Client: An exposed phenylalanine stands out among the loops of this site on a leucine rich repeat-containing protein from Ruminococcus albus. I have an antibody Fv modelled against it.

The target sequence is: MPSSLRELSAGAFANTSIKEIELPEGMTKIDDFAFAFSYQLEKVTLPDSIEEIDEGAFYSCPKLKEINVPEGLKKIRSNAFVKSGLSDEQKQAFFDKAEEVK

The starting design is: VH: QVQLVQSGAEVKKPGSSVKVSCKASGGSIKDYIISWVRQAPGQGLEWMGGIILLLGRTNYAQKFQGRVTITADESTSTAYMELSSLRSEDTAVYYCARLYDYDEDDSEPGAIALDIWGQGTTVTVSS VL: QSALTQPASVSASPGQSITISCTGTSSDIGGSNSVSWYQQHPGKAPKLLIFDVSKRASGVSHRFSGSKSGNTASLTISGLQAEDEADYYCSSRDKFFGVVFGTGTKVTVL

Predicted starting complex, target first:
């Protein structure tokens, strides 16, 4: 799974105890499982430069309740938020924003 | 209480494949992460791989990459592990087990352990 | 990920206490609360004893306790009984959902 300076690498924050994170402007992609199994994660701030959110990026983040929809979002996997703390309405906001949902 | 029931013992020749099933009784495995663990005679436990059923996502131990395939059929609540190109050193007991990801009865959520194990399937590879 | 290191065997008399070590690295035991312990009697599937370092699984005797310090987790069996004679494995979860087992410890009750 490739990574770049503008991508959050696959599993980069998997199984982390971080409660809160703000991703830097210019980042474009959140790769597979980037935050998976982050049981303490409550809040994520996404820069509007985010274009893609990949498979299981926030899988099993049960405390995650605060996350913004990036204005630049193009693609998202339908399973990005499985077992997250997000409501169906919050997930739908991402899916409505994206040009492509896979 | 959910139980994992595995298929019966197999005797195989070198070079062949074996497919072991793991069926949940008393419930669905839809939300499970199923792992496969083997144990050669007199040896320790060795994780082979697993699948997150909600995602259909597999992860394999490097040692088995290219020889192991893990699948699941949600409609029958059954997971499968297929190991190809069998050798005598693949003689072992093969277990399926649920990797507990979150327990509604737990005050703090988290993936923690292999909490439910199948009874094991003995695979013997001999010429 | 290499296997976690355990002593090959430990023995003691009934009523004594024993401690089994499980040594890893800062990236597994040292940095994770996912440490678990399993008991396996001959011919049987492993059984979960301890999860999240120190929490007992349902129905497990309070004689079993778990802890960790630095890169080493420990299982303590107090008041050793004949049925405690078994193999014991620690484990830790890797970065995704893979599992790393310890090398295993045979406990003998004298």
């Amino acid at each position: 799974m490739p990574s770049s300076l503008r991508e959050l690498s696959a599993g980069a924050f998997a199984n982390t105890s971080i409660k809160e994170i703000e991703l830097p402007e210019g980042m474009t992609k959140i790769d597979d499982f980037a935050f998976a199994f982050s049981y303490q994660l409550e809040k994520v701030t996404l820069p509007d430069s985010i274009e893609e959110i990949d498979e299981g990026a926030f899988y099993s983040c049960p405390k995650l309740k605060e996350i913004n929809v990036p204005e630049g979002l193009k693609k998202i996997r339908s399973n990005a938020f499985v077992k997250s703390g997000l409501s169906d309405e919050q997930k739908q906001a991402f899916f409505d924003k994206a040009e492509e949902v896979k | 209480q959910v139980q994992l029931v595995q298929s019966g013992a197999e005797v195989k020749k070198p070079g062949s494949s074996v497919k072991v099933s793991c069926k949940a009784s008393g419930g669905s495995i839809k939300d499970y992460i199923i792992s496969w663990v083997r144990q050669a005679p007199g040896q320790g436990l060795e994780w082979m791989g697993g699948i997150i059923l909600l995602l259909g996502r597999t992860n394999y131990a490097q040692k088995f990459q290219g020889r192991v395939t893990i699948t699941a059929d949600e409609s029958t609540s059954t997971a499968y592990m297929e190991l190809s190109s069998l050798r005598s050193e693949d003689t072992a007991v093969y277990y399926c087990a649920r990797l507990y990801d979150y327990d509604e009865d737990d005050s703090e959520p988290g993936a923690i352990a292999l909490d439910i194990w199948g009874q094991g399937t003995t695979v013997t590879v001999s010429s | 990920q290499s296997a976690l290191t355990q002593p090959a065997s430990v023995s003691a008399s009934p009523g004594q206490s024993i401690t089994i070590s499980c040594t890893g690295t800062s990236s597994d035991i040292g940095g994770s609360n996912s440490v678990s312990w399993y008991q396996q009697h001959p011919g049987k599937a492993p059984k979960l004893l301890i999860f999240d370092v120190s929490k007992r699984a349902s129905g497990v005797s309070h004689r079993f306790s778990g802890s960790k310090s630095g890169n080493t987790a420990s299982l303590t069996i107090s008041g050793l009984q004949a049925e405690d004679e078994a193999d014991y494995y620690c484990s830790s979860r890797d970065k995704f959902f893979g599992v790393v087992f310890g090398t295993g410890t045979k406990v003998t009750v004298l």

Numbering runs sequentially along each chain. How does the Fv sit?

Consultant: That phenylalanine, target F37, touches heavy I33 and D101 and light R93 and F97. Heavy CDR-H2 lies against target F33 and Y59, while light CDR-L3 reaches target A10, G11 and N15. All structures and outcomes here are computed, and none has been measured.

Client: What does heavy D101N in CDR-H3 do?

Consultant: Predicted binding is reduced. The aspartate forms a salt bridge with target K83 and hydrogen bonds to Y39 and S60. Asparagine keeps the Y39 bond and the contact with F37 but loses K83 and S60. The two side chains are similar in size, so the charge probably matters.

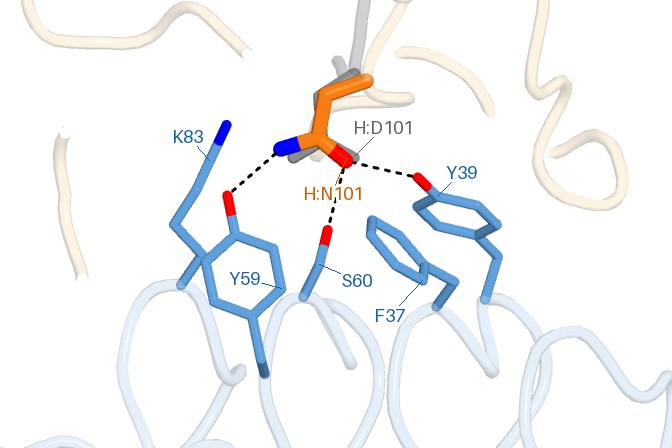
Heavy D101N near target Y39, S60 and K83, with the old side chain gray, the new one orange and target residues blue. In every panel, a dashed line is a polar contact in that particular model; the text goes by what most predictions agree on, which may be fewer bonds.

Client: And heavy P109Y, in the same loop?

Consultant: Predicted binding is essentially unchanged. Proline rests against target P62, whereas tyrosine finds no lasting partner, which suggests that contact is worth little.

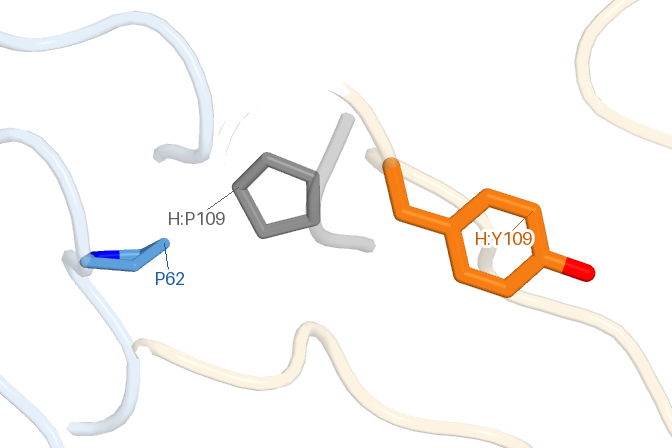
Heavy P109Y beside target P62.

Client: How about heavy L55V+R57V in CDR-H2?

Consultant: This mutant comes out far behind in the prediction. Valine at 55 still meets target Y59, N79 and V82 but loses F33. Valine at 57 stays against F33 but cannot replace arginine's salt bridges to target D32 and E55. Heavy I52 also shifts from F33 to F37. Lost charge pairing is a plausible cause, though the swaps cannot be separated.

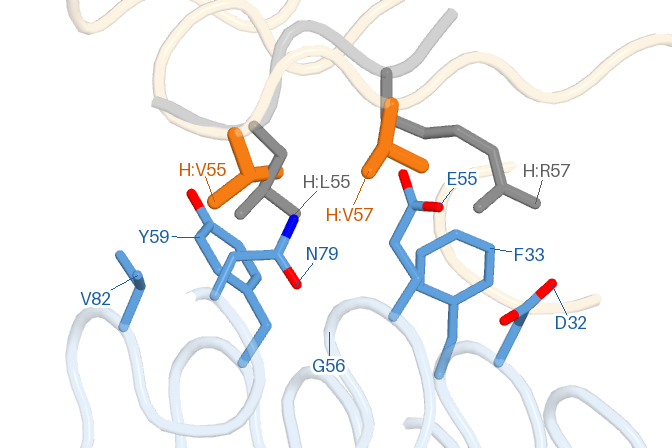
Heavy L55V+R57V with target D32, F33, E55 and Y59.

Client: What about heavy P109W?

Consultant: It comes out about level in the prediction. Tryptophan gives up target P62 and only grazes Q40. As with tyrosine, the larger ring finds little to lie against.

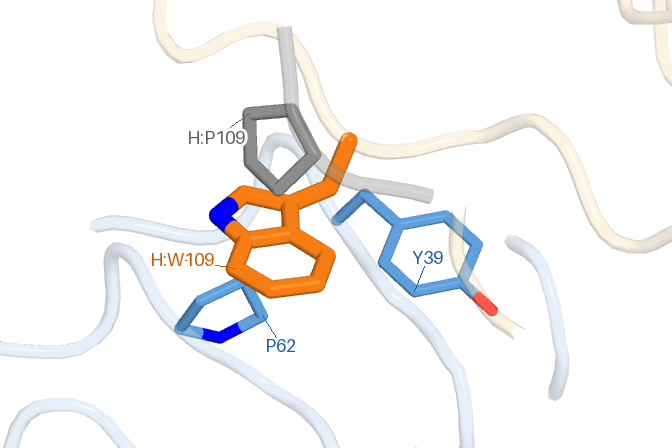
Heavy P109W near target Y39 and P62.

Client: What happens with light R93F+F96W in CDR-L3?

Consultant: Predicted binding stays about the same. Phenylalanine at 93 keeps contact with target N15 and F37 but cannot make arginine's hydrogen bond to N15. Tryptophan at 96 retains target A10 and loses G11. Either these losses are minor or the swaps offset each other.

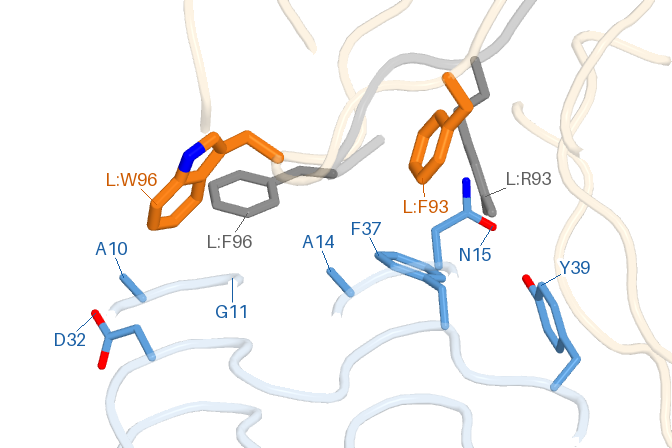
Light R93F+F96W with target A10, G11, N15 and F37.

Client: Does heavy G110I make a difference?

Consultant: Predicted binding is effectively unchanged. Isoleucine, like glycine, only brushes target Y39. Light R93 trades its hydrogen bond to target N15 for one to the G11 backbone, and light F96 moves from G11 to F37, with no net benefit.

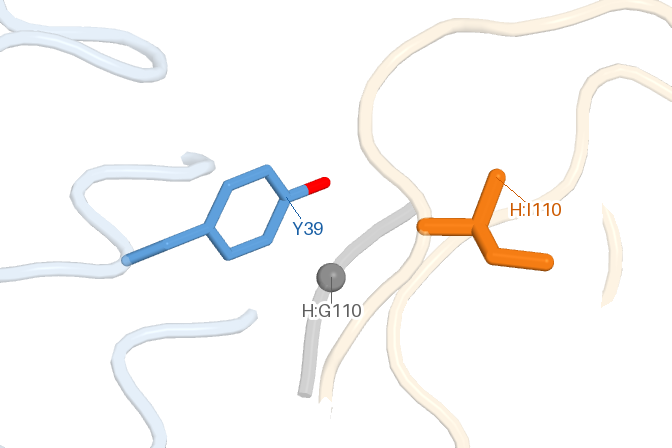
Heavy G110I beside target Y39.

Client: And heavy I112L, further along CDR-H3?

Consultant: The mutant comes out ahead in the prediction. Isoleucine has no consistent target contact, but leucine settles against target F37. Leucine branches further from the backbone, which may put its greasy tip within reach of the ring. Heavy D101 and D103 also gain contact with target Y39, and D103 forms a salt bridge with K83. This becomes the best design so far, and I112L is carried forward.

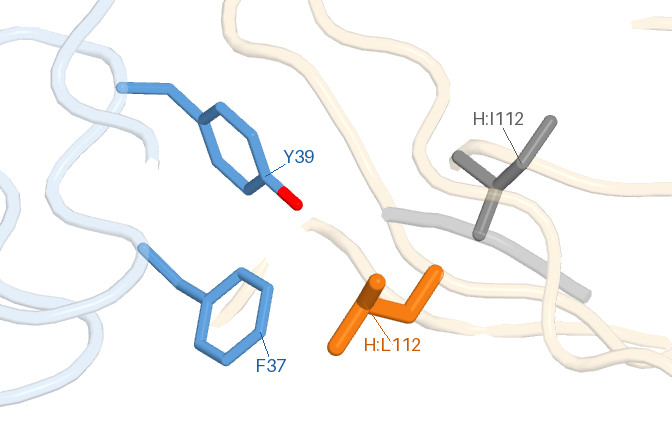
Heavy I112L with target F37 and Y39.

Client: On that background, what does heavy Y102H + light F96L give?

Consultant: Predicted binding hardly moves. In this model tyrosine only skims target Y39, while histidine lies against Y39, S60, P62 and K83 and hydrogen bonds to S60. Light 96 touches target F33 before and after. However, heavy D103 loses Y39 and its K83 salt bridge, so gains and losses may cancel. Neither swap is kept.

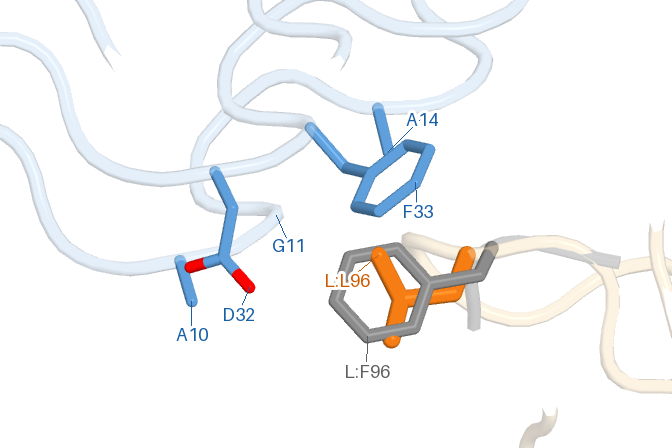
Light F96L near target A10, G11 and F33.

Client: What does heavy D101N do with L112 present?

Consultant: It comes out behind the best design so far in the prediction. Asparagine holds on to target Y39 but loses F37, S60 and K83. Heavy D103 also loses its K83 salt bridge, and light R93 leaves F37. The same result on both backgrounds supports a need for negative charge here.

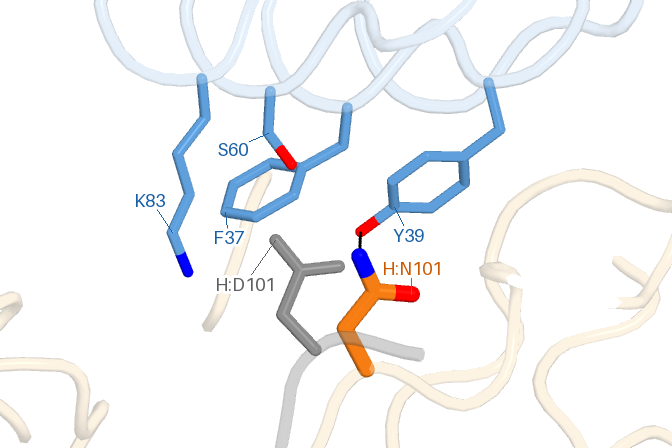
Heavy D101N with target F37, Y39, S60 and K83.

Client: How does heavy L55F+G110S fare?

Consultant: Predicted binding is improved. Leucine at 55 touches target F33, Y59 and N79; phenylalanine keeps these and extends to E55, G56 and V82. Serine at 110 only grazes target Y39, as glycine does. Heavy P109 gains Y39 and P62, while D103 loses Y39 and K83. A broad ring covering more of this patch is the likelier explanation, but serine could contribute through loop shape. Both swaps join I112L in the best design so far.

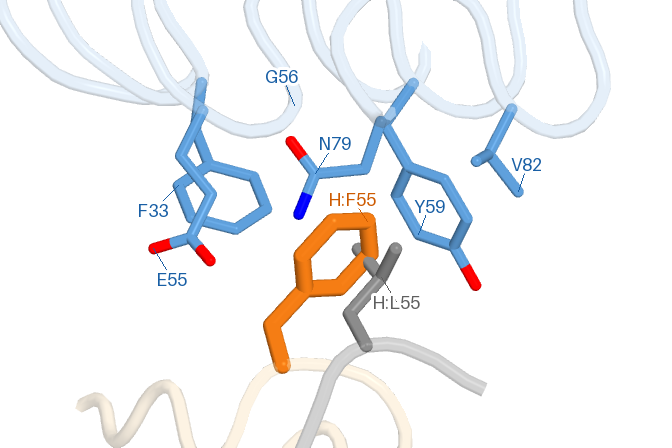
Heavy L55F with target F33, E55, G56, Y59, N79 and V82.

Client: And light F96L alone, on this design?

Consultant: That leaves predicted binding reduced. Phenylalanine here spans target A10, G11, F33 and F37. Leucine keeps the aromatic partners and gains a backbone hydrogen bond to N15, but loses A10 and G11. The ring's reach seems useful in this setting. The earlier level result with this swap involved another background and heavy Y102H, either of which could mask a cost.

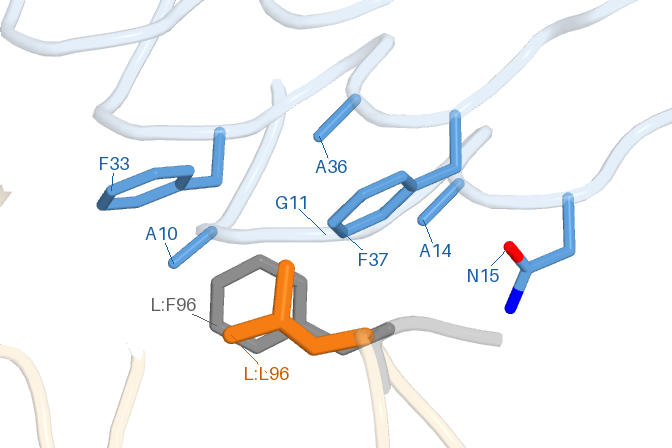
Light F96L with target A10, G11, N15, F33 and F37.

Client: What about heavy D105S + light R93I?

Consultant: In the prediction, the pair comes out behind. Heavy 105 has no regular target contact with either side chain. At light 93, isoleucine keeps target N15 but loses arginine's contact with A14. Light F96 loses A10 and light F97 loses F37, although light S32 and S34 gain hydrogen bonds to N15. Looser CDR-L3 packing may be responsible, but neither swap is isolated.

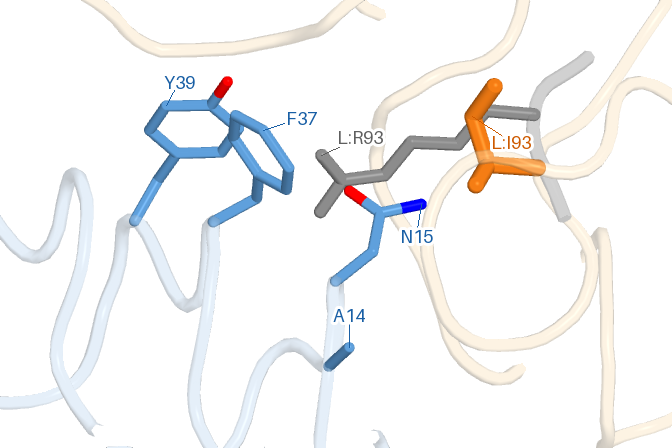
Light R93I near target A14, N15 and F37.

Client: How does light K95M compare?

Consultant: Predicted binding is about unchanged. Lysine has no settled contact, and methionine only skirts target A10, G11, A12 and N15. This position seems too peripheral for a hydrophobic side chain to add much.

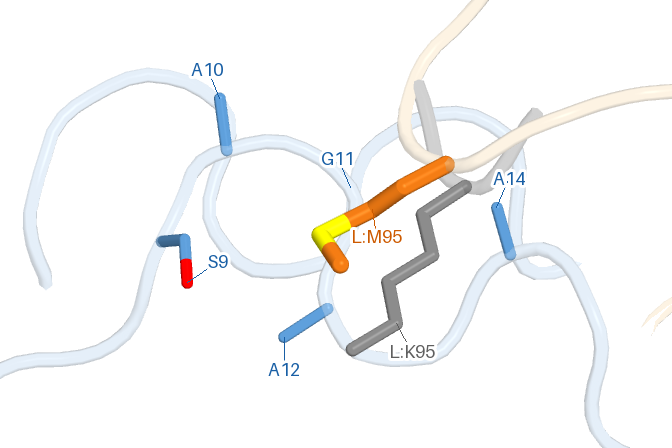
Light K95M near target A10, G11 and A12.

Client: And heavy F55V+D101E?

Consultant: Here predicted binding is reduced. Valine keeps target F33, Y59, N79 and V82 but falls short of E55 and G56. Glutamate reproduces aspartate's contacts, including the K83 salt bridge. That points toward the loss of the ring, although a cost from the longer acid cannot be excluded.

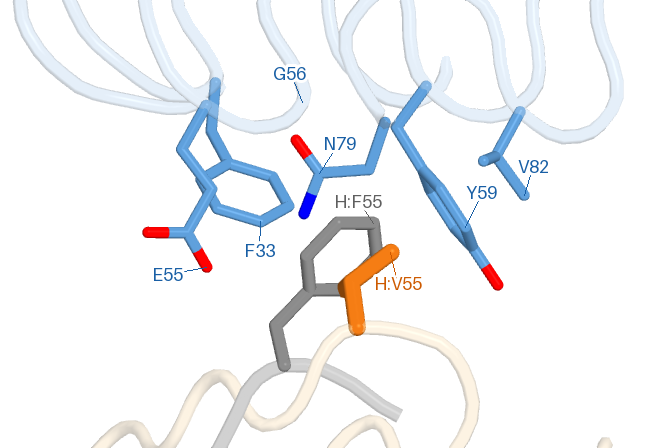
Heavy F55V with target F33, E55, G56 and Y59.

Client: What does heavy R57Y + light F96W do?

Consultant: Predicted binding is sharply reduced. Tyrosine keeps target F33 but loses arginine's salt bridge to D32. Tryptophan keeps A10, G11 and F33 but loses F37. Since light F96W also appears in an earlier level mutant, the arginine is the stronger suspect, without being proven the cause.

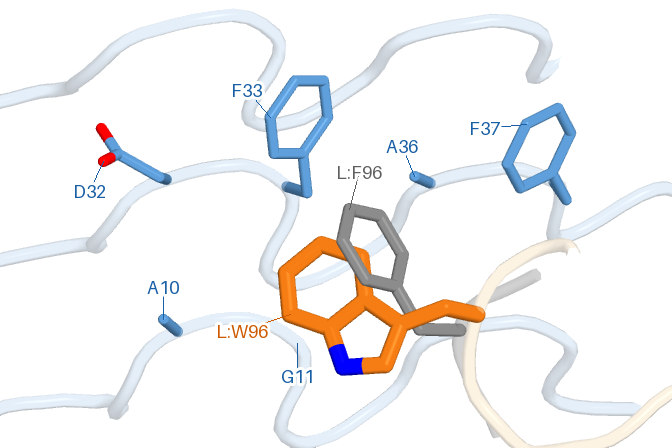
Light F96W with target A10, G11, F33 and F37.

Client: How about heavy I52L+R57H, both in CDR-H2?

Consultant: The mutant comes out far behind in the prediction. Leucine at 52 keeps target Y59 but exchanges F37 for F33. Histidine at 57, shorter than arginine and mostly neutral, touches F33 without bridging to D32. Every mutant replacing R57 loses that bridge and drops steeply, though each also carries another swap.

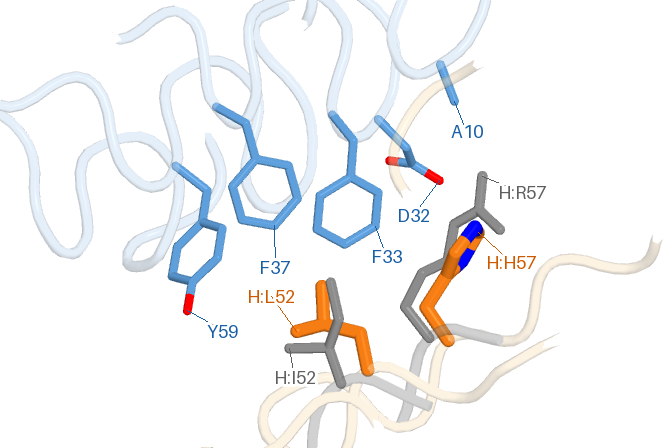
Heavy I52L+R57H with target D32, F33, F37 and Y59.

Client: What happens with heavy I52Y + light K95R?

Consultant: Predicted binding is greatly reduced. Tyrosine keeps target Y59 and adds a hydrogen bond to it, and arginine, unlike lysine, bonds to the target A10 backbone. Yet heavy 52, light F96 and light F97 all lose F37. The bulky tyrosine may disturb the packing around that ring, though K95R could share the blame. The new hydrogen bonds do not compensate.

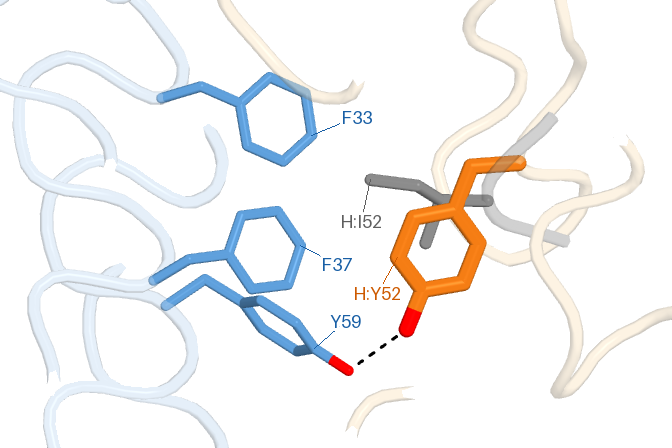
Heavy I52Y with target F33, F37 and Y59.

Client: And heavy I52T?

Consultant: It comes out far behind in the prediction. Isoleucine lies against target F37 and Y59, while the smaller, more polar threonine holds neither. Light F97 also loses F37, and light F96 loses A10. This single swap suggests that isoleucine's hydrophobic fit supports the surrounding interface, consistent with the leucine and tyrosine mutants.

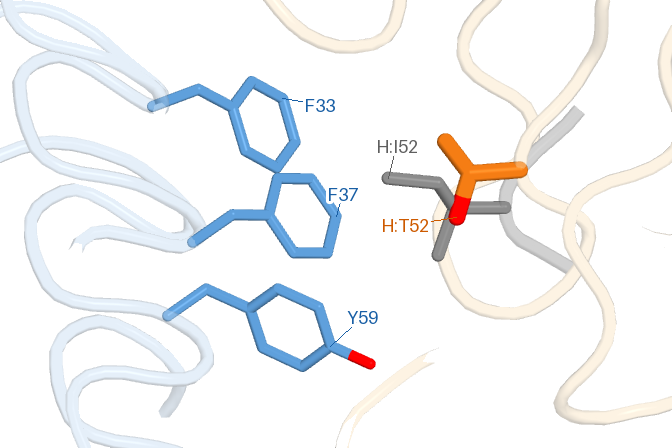
Heavy I52T with target F33, F37 and Y59.

Client: Which design is best overall?

Consultant: Heavy L55F+G110S+I112L, with the light chain unaltered. It comes out far ahead of the start in the prediction, and its interface is modelled with confidence.

Its sequence is: VH: QVQLVQSGAEVKKPGSSVKVSCKASGGSIKDYIISWVRQAPGQGLEWMGGIILLFGRTNYAQKFQGRVTITADESTSTAYMELSSLRSEDTAVYYCARLYDYDEDDSEPSALALDIWGQGTTVTVSS VL: QSALTQPASVSASPGQSITISCTGTSSDIGGSNSVSWYQQHPGKAPKLLIFDVSKRASGVSHRFSGSKSGNTASLTISGLQAEDEADYYCSSRDKFFGVVFGTGTKVTVL

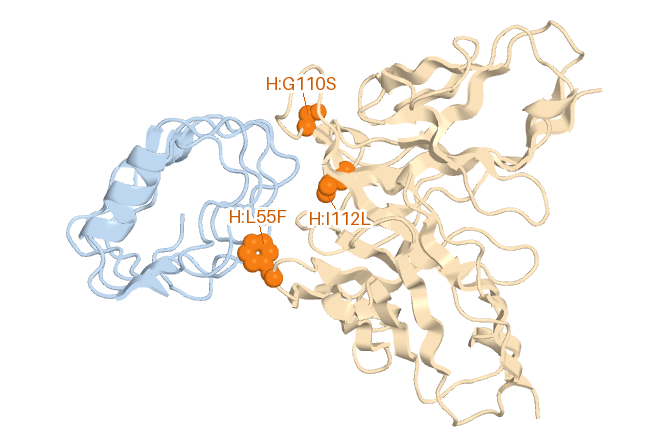
The whole final complex, with the target pale blue, the binder pale orange and side chains that differ from the start as orange spheres.

Client: So what does this target want from a binder?

Consultant: The predictions favor a close hydrophobic fit around target F37, supplied by heavy I33, I52 and L112 and light F96 and F97. Isoleucine suits heavy 52, leucine suits heavy 112, and phenylalanine suits light 96. They also favor an aromatic ring at heavy 55, spread across the patch around target F33 and Y59, though that evidence comes from paired swaps.

Charged partners complete the picture: an acid at heavy 101 for target K83, which also hydrogen bonds to Y39 and S60, and probably arginine at heavy 57 for target D32.

The predictions argue against neutralizing those charges, shrinking heavy 55 or light 96, replacing heavy I52, or trading F37 packing for extra hydrogen bonds. Larger hydrophobic side chains at heavy 109, heavy 110 or light 95 bring no predicted gain.